The target was a DUF2188 domain-containing protein from Microbacterium, possibly just one domain of the full protein. Its binding site was a set of strands and adjoining loops, with a hydrophobic patch bordered by charged residues.

Target sequence: MNITWKQADHDVYVATRDGEYAGFVAVDGASHVLHDRHSRRLGSYPSLSAARSALESFGAPASASAHRPRRSARSRRRPSTARSR

The starting binder was a nanobody: DVQLVESGGGLVQPGGSLRLSCAASESIFRGSTMAWYRQGPGEQRELVAVIFSDGSTVYADSVKGRFTISRDNAKNMVYLLMSNLRPEDTAVYYCNRLAKGPWGQGTQVTVSS

Predicted complex (target, then binder):
Amino acid sequence: MNITWKQADHDVYVATRDGEYAGFVAVDGASHVLHDRHSRRLGSYPSLSAARSALESFGAPASASAHRPRRSARSRRRPSTARSR
Amino acid sequence: DVQLVESGGGLVQPGGSLRLSCAASESIFRGSTMAWYRQGPGEQRELVAVIFSDGSTVYADSVKGRFTISRDNAKNMVYLLMSNLRPEDTAVYYCNRLAKGPWGQGTQVTVSS
Repeated sequence: MNITWKQADHDVYVATRDGEYAGFVAVDGASHVLHDRHSRRLGSYPSLSAARSALESFGAPASASAHRPRRSARSRRRPSTARSR
Repeated sequence: DVQLVESGGGLVQPGGSLRLSCAASESIFRGSTMAWYRQGPGEQRELVAVIFSDGSTVYADSVKGRFTISRDNAKNMVYLLMSNLRPEDTAVYYCNRLAKGPWGQGTQVTVSS
């Protein structure tokens, strides 16, 4: 289960997992802004290597999805982890 | 002075097909990775398909097998052939260089019976 990276432009790198789009990194100055397969910002990192490692962590195995009946899964929440400048 | 112009959207019934076109200036198009994005009502803009300058392609899981991105480098055109359309494909579709802005007006695709 590997994430493969391909450079799309001098400042953009695309991730694929099992042949499917898994996210991208856009470089903005010193910041490497990671987006997931749903185009949500996951964070900003000081290097491509850091962003790549982070995607592997967020993309932690889909097959490890466990059934966890939590008492309240509120239908709408707004996960926002990026702090843009 | 024309950078990116999306066209080909419209109203289509479920199961139908549409072909979107993106005309780009040569200075933007040459050597660039191009992509189609879409934004549904109340949703964030999401990537749909990518075509690299070498012609290789990557698709979002939700459209793989139904959509085909292609490019005509001689005409500076990018296309998105959409087949077997579903109501959830309803969105404004945008073309751009991957991860670049600003965005154009896009072209509206509405899939409804």

All structures and outcomes here were computed rather than measured, with each effect judged by comparing predicted interfaces. Numbering runs sequentially along each chain and follows no antibody scheme.

In the starting model, the binder's CDR3 covered target V12 and F24 and reached the acidic D9 and D11, while CDR2 spanned the surface from target K6 to Y21. A script chose the substitutions, always applying them to the best design so far.

## Mutant 1

The first mutant combined F52->S, D54->E and K100->R. In CDR2, F52 had rested against target K6, A8 and V14, and D54 had formed a salt bridge with that same lysine. In CDR3, K100 had paired with target D9 and D11.

The calculation strongly disfavored the mutant and gave no reliable binding pose. Both charges were conserved, so the lost aromatic ring was the natural suspect, although salt bridges also depend on side-chain length and shape.

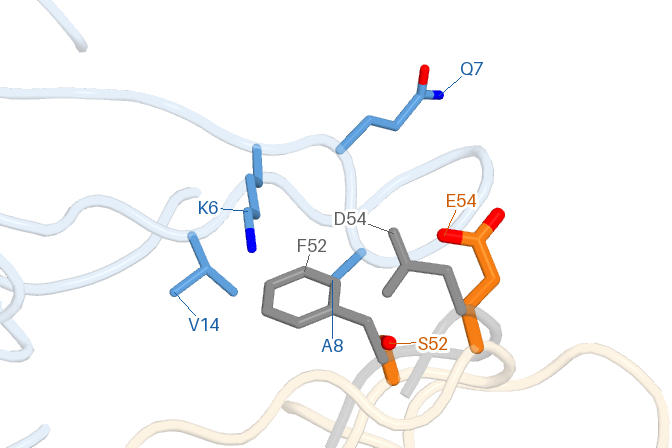
F52->S and D54->E near target K6, Q7, A8 and V14, with old side chains in gray, new ones in orange and target residues in blue. Here and below, any dashes link polar atoms that lie close in one sampled model; the description keeps to bonds found in a majority of the models.

## Mutant 2

D54->N removed the charge facing target K6. In CDR3, R97->I changed a residue with no steady target contact, and A99->Y enlarged one that had touched target V12 and F24.

Binding was predicted to weaken greatly, and the nanobody's placement became uncertain. The missing salt bridge may have contributed, as may an altered CDR3 shape.

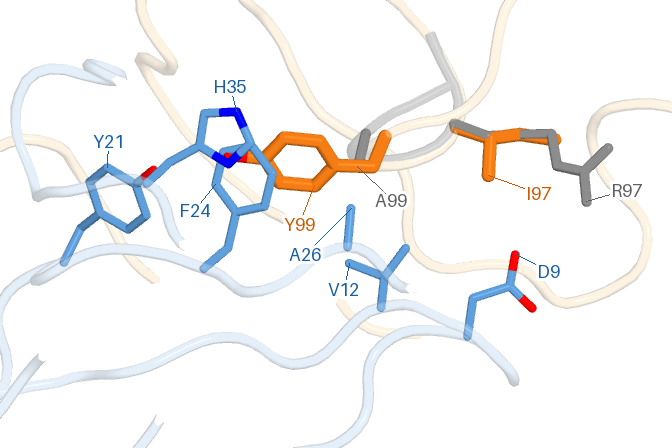
A99->Y and R97->I, overlaid on the earlier pose, near target D9, V12, Y21 and F24.

## Mutant 3

T33->I in CDR1 replaced a threonine that had touched target A8 and hydrogen-bonded to its backbone. With it came F52->H, beside target K6, A8 and V14, and L98->Y, where the CDR3 leucine had covered target V12 and V14.

The modelled interface deteriorated sharply, leaving no dependable contacts to inspect. Isoleucine lacks threonine's hydroxyl and histidine is more polar than phenylalanine, so both hydrogen bonding and packing could have suffered.

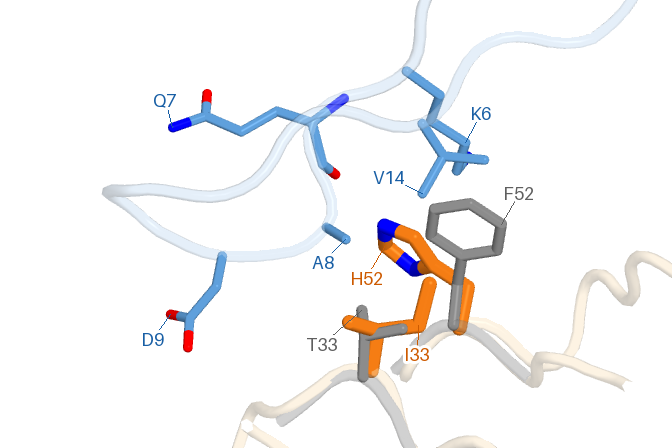
F52->H and T33->I, superimposed on the earlier pose, with target K6, A8 and V14.

## Mutant 4

S56->F put a ring at a CDR2 position that had only grazed target K6. R97->K changed a residue without a steady partner, and L98->T shortened the side chain over target V12 and V14.

This combination was heavily disfavored, with no trustworthy pose. A small, partly polar threonine would probably cover the two valines poorly, though its effect was not isolated.

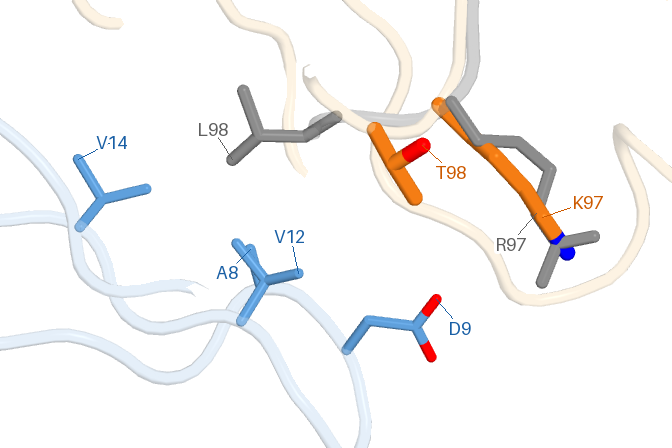
L98->T and R97->K, placed on the earlier pose, beside target A8, D9, V12 and V14.

## Mutant 5

F52->E introduced an acid where the ring had met target K6, A8 and V14. V58->L lengthened a CDR2 residue lying against target T16 and Y21, and R97->Y replaced the arginine that lacked a stable contact.

The prediction was much weaker binding, without a settled arrangement. Glutamate might attract the target's lysine, but holding a charge against alanine and valine likely cost more than it returned.

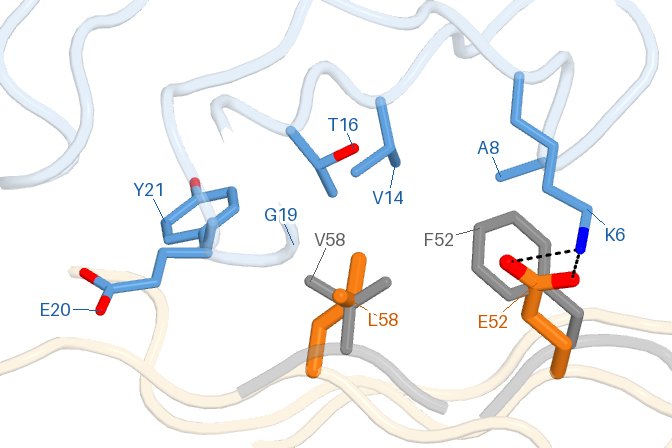
F52->E and V58->L with target K6, A8, V14, T16 and Y21.

## Mutant 6

F52->Q and D54->Y changed both main partners of target K6, while L98->Y altered the contact with target V12 and V14.

The calculation ranked this far below the start and could not place it reliably. Losing the ring and the salt bridge together was a plausible cause. As in mutant 3, tyrosine at binder position 98 could not be judged separately.

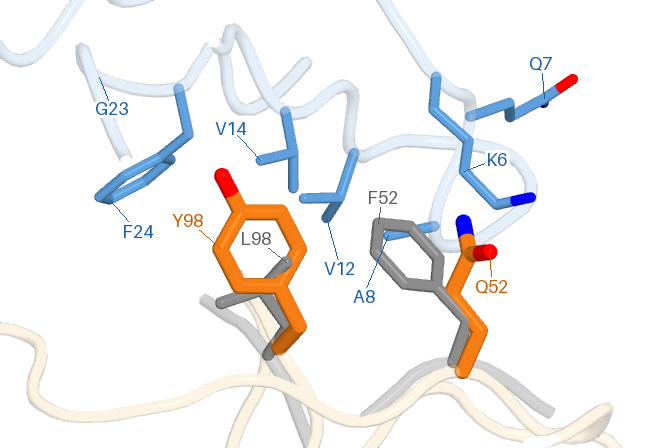
L98->Y and F52->Q, overlaid on the earlier pose, among target K6, A8, V12, V14 and F24.

## Mutant 7

V58->Y enlarged the residue against target T16 and Y21, and Y59->R changed its CDR2 neighbor, which had shared a backbone hydrogen bond with target Y21. K100->E reversed the charge facing target D9 and D11.

Predicted binding fell steeply, and no clear pose emerged. Repulsion was the simplest inference, since an acid would now face two aspartates.

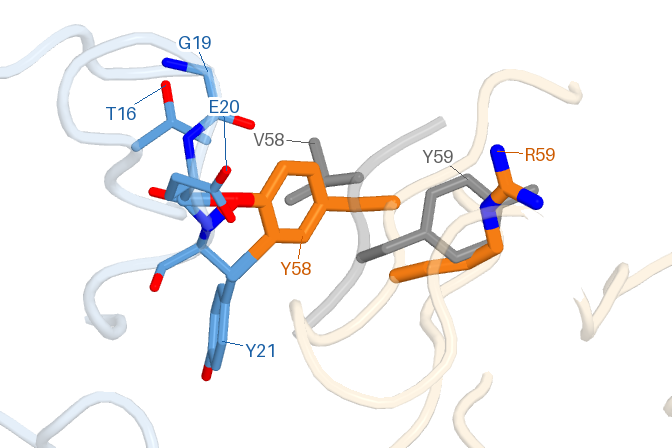
V58->Y and Y59->R beside target T16, G19, E20 and Y21.

## Mutant 8

Three earlier substitutions were recombined: D54->Y at the salt bridge to target K6, Y59->R at the backbone link to target Y21, and R97->K at a position without steady contact.

The modelled interface became far worse and lost its defined geometry. Binder F52 and L98 were untouched, suggesting that those hydrophobic residues alone could not secure the pose.

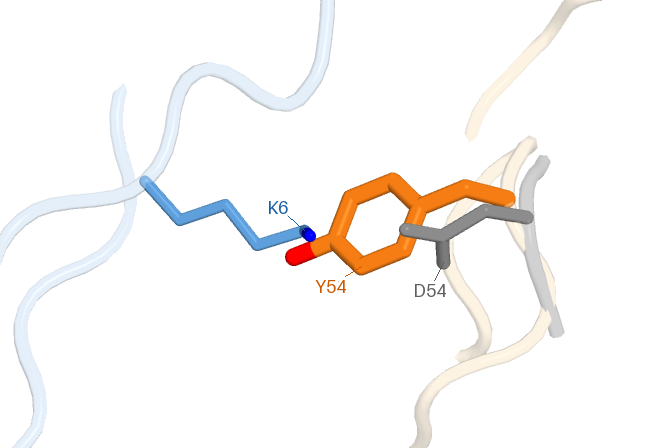
D54->Y, superimposed on the earlier pose, next to target K6.

## Mutant 9

S56->A trimmed the residue brushing target K6, and Y59->W enlarged the one whose backbone had bonded to target Y21. R97->P put proline at the base of CDR3, where arginine had no lasting target contact.

The set was strongly disfavored, and its pose was unresolved. Direct contacts did not explain this well. Proline restricts the backbone and may have displaced the CDR3 residues that followed.

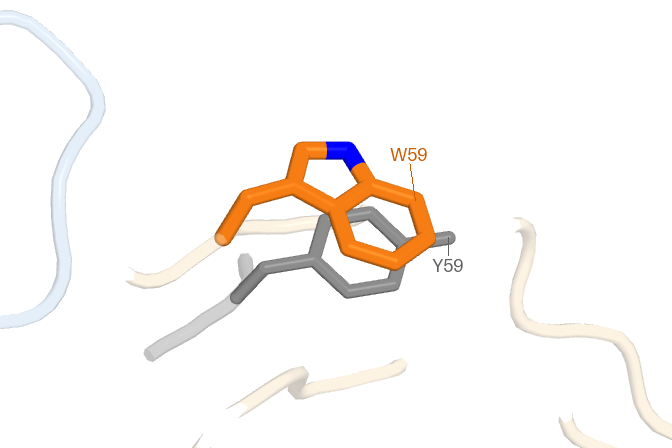
Y59->W, with no target residue close enough to be drawn.

## Mutant 10

F52->Y added a hydroxyl to the ring against target K6, A8 and V14. V58->D placed a charge where valine had touched target T16 and Y21, and R97->L replaced the arginine with no regular target partner.

Binding was expected to be much weaker, and the model offered no convincing placement. Aspartate is costly to bury against an aromatic ring, which made it a reasonable suspect.

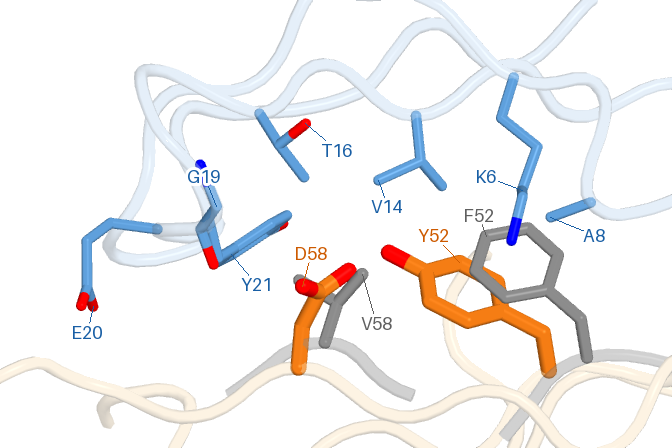
F52->Y and V58->D near target K6, A8, V14, T16 and Y21.

## Mutant 11

All three substitutions fell in CDR2. F52->T removed the ring on target K6, A8 and V14, D54->N neutralized that lysine's partner, and Y59->I changed the residue backbone-bonded to target Y21.

The modelled interface deteriorated severely, with no credible pose, so the start remained the best design so far. As in mutant 6, the loss of both packing and charge around target K6 probably mattered.

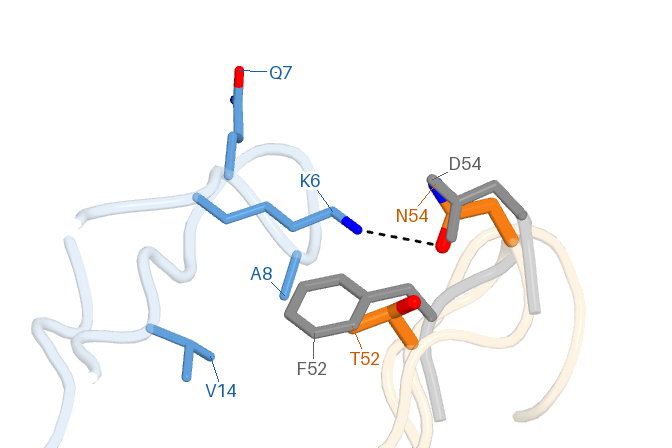
F52->T and D54->N with target K6, Q7, A8 and V14.

## Mutant 12

This mutant changed CDR3 through L98->W, A99->F and G101->D. L98 had touched target V12 and V14, A99 had touched target V12 and F24, and G101 had made no steady contact.

The calculation strongly favored it, and all three substitutions were carried forward. W98 kept both valine contacts and also reached target Y21 and F24, while F99 lay against target F24 and S39. D101 found no steady partner, but the binder's framework residue D61 gained a salt bridge with target R37. Fuller coverage of the hydrophobic patch was a likely explanation, although no single substitution could be credited.

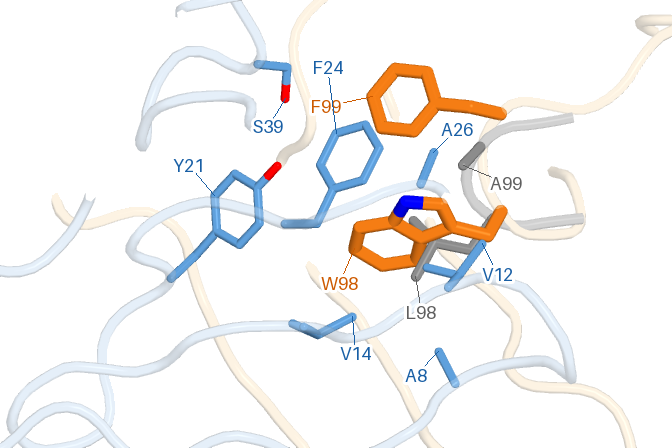
L98->W and A99->F among target V12, V14, Y21, F24 and S39.

## Mutant 13

F52->W enlarged the ring against target K6, A8 and V14. W98->F reduced the one spanning target V12, V14, Y21 and F24, and F99->A restored alanine where phenylalanine had met target F24 and S39.

Binding was predicted to strengthen, making this the best design so far, with D101 retained. W52 lay against target K6 and V14, giving up the A8 contact but hydrogen-bonding to the backbone of target Q7. F98 kept the same partners as tryptophan, A99 again touched target V12 and F24, and binder K100 added packing against target D9.

Tryptophan's ring NH offers a hydrogen-bond donor that phenylalanine lacks, which may have helped at position 52. In CDR3, phenylalanine at 98 apparently covered the patch without needing a bulky neighbor.

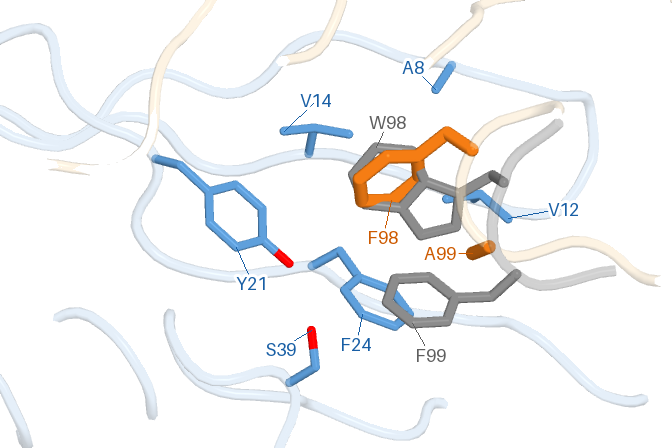
W98->F and F99->A near target V12, V14, Y21, F24 and S39.

## Mutant 14

S56->R replaced a serine that by now rested against target K6. Y59->H changed the backbone partner of target Y21, and F98->L returned leucine to the position covering target V12, V14, Y21 and F24.

The mutant was strongly disfavored relative to mutant 13, though it kept a readable pose. R56 brought positive charge close to target K6, and L98 touched only target V12. H59 preserved the backbone bond, as a main-chain interaction can.

Repulsion and reduced hydrophobic coverage were both likely costs. Two framework gains did not compensate: a backbone hydrogen bond from L47 to target S39, and a salt bridge from K64 to target E20.

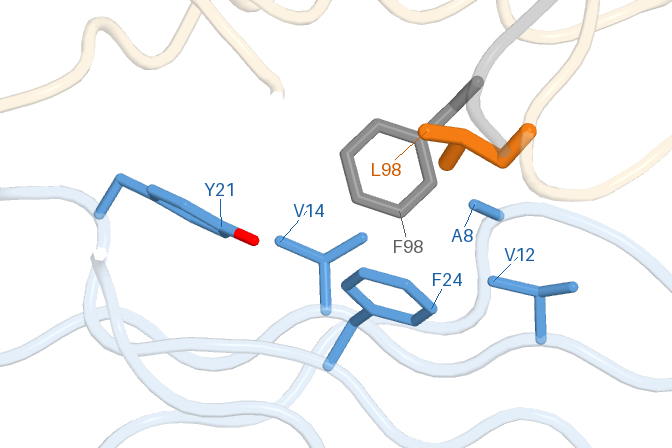
F98->L with target A8, V12, V14, Y21 and F24.

## Mutant 15

W52->T removed the ring that had contacted target K6, Q7 and V14. D54->Y replaced the acid paired with that lysine, and V58->Q put a polar side chain where valine had met target Y21.

Modelled binding weakened greatly, and the pose could no longer be trusted. The aromatic residue in CDR3 was seemingly unable to make up for so much change in CDR2.

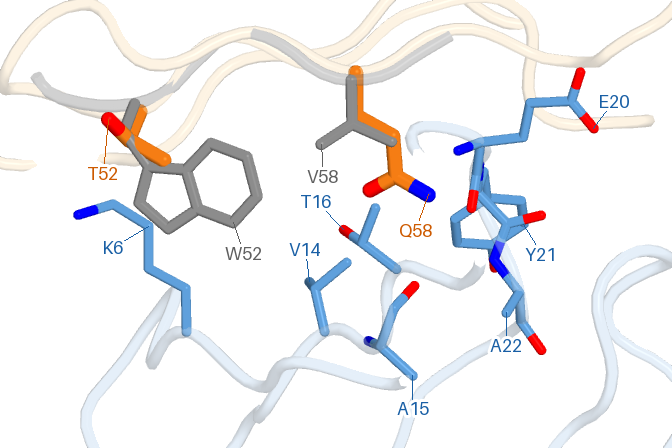
V58->Q and W52->T, overlaid on the earlier pose, near target K6, V14, T16 and Y21.

## Mutant 16

T33->N changed the residue that had touched and hydrogen-bonded to target A8. S56->N altered a contact with target K6, and Y59->L replaced the backbone partner of target Y21.

The calculation heavily disfavored this mutant and left its placement uncertain. Asparagine can form hydrogen bonds, but perhaps fitted poorly where smaller hydroxyl-bearing residues had sat. Leucine may also have supported the local fold less well than tyrosine.

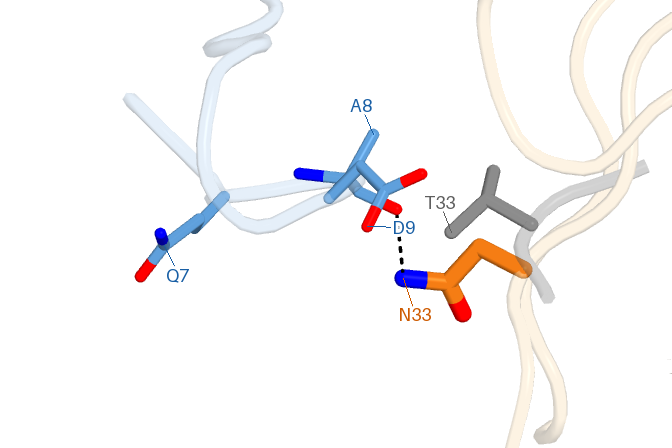
T33->N beside target Q7, A8 and D9.

## What the predictions favored

The best design overall was mutant 13, predicted to bind far better than the start. Its net substitutions were F52->W, L98->F and G101->D.

Final sequence: DVQLVESGGGLVQPGGSLRLSCAASESIFRGSTMAWYRQGPGEQRELVAVIWSDGSTVYADSVKGRFTISRDNAKNMVYLLMSNLRPEDTAVYYCNRFAKDPWGQGTQVTVSS

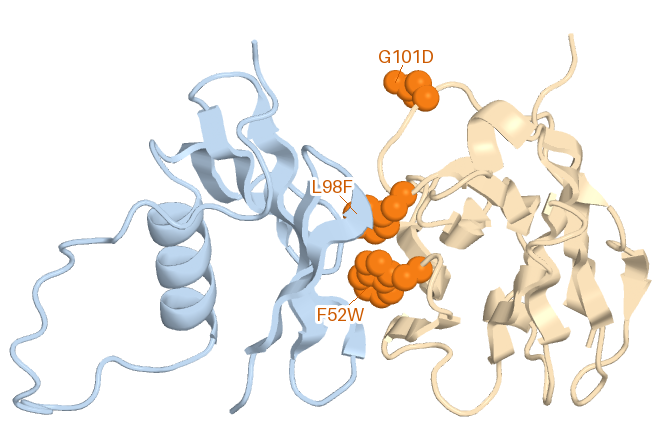
The whole final complex, with the target in pale blue, the binder in pale orange and side chains that differ from the start as orange spheres.

The predictions favored a binder with two aromatic anchors. Phenylalanine or tryptophan at position 98 spanned target V12, V14, Y21 and F24, with alanine sufficient at 99. Tryptophan at 52 covered target K6 and V14 and bonded to the Q7 backbone. Tyrosine at either anchor appeared only in disfavored combinations.

Around these anchors, the favored designs matched the target's charges: binder D54 with target K6, binder K100 with target D9 and D11, and binder D61 with target R37. They also kept T33 against target A8, a small serine at 56, and V58 and the Y59 backbone against target Y21. Binder R97 and D101 had no clear contact role, though every mutant that replaced R97 fared badly.

Because substitutions always came in groups, the individual preferences remained inferences. Taken together, the predictions argued against small or charged residues at the anchors, polar residues at 58, loss of the acid at 54, positive charge beside target K6, and negative charge facing target D9 and D11.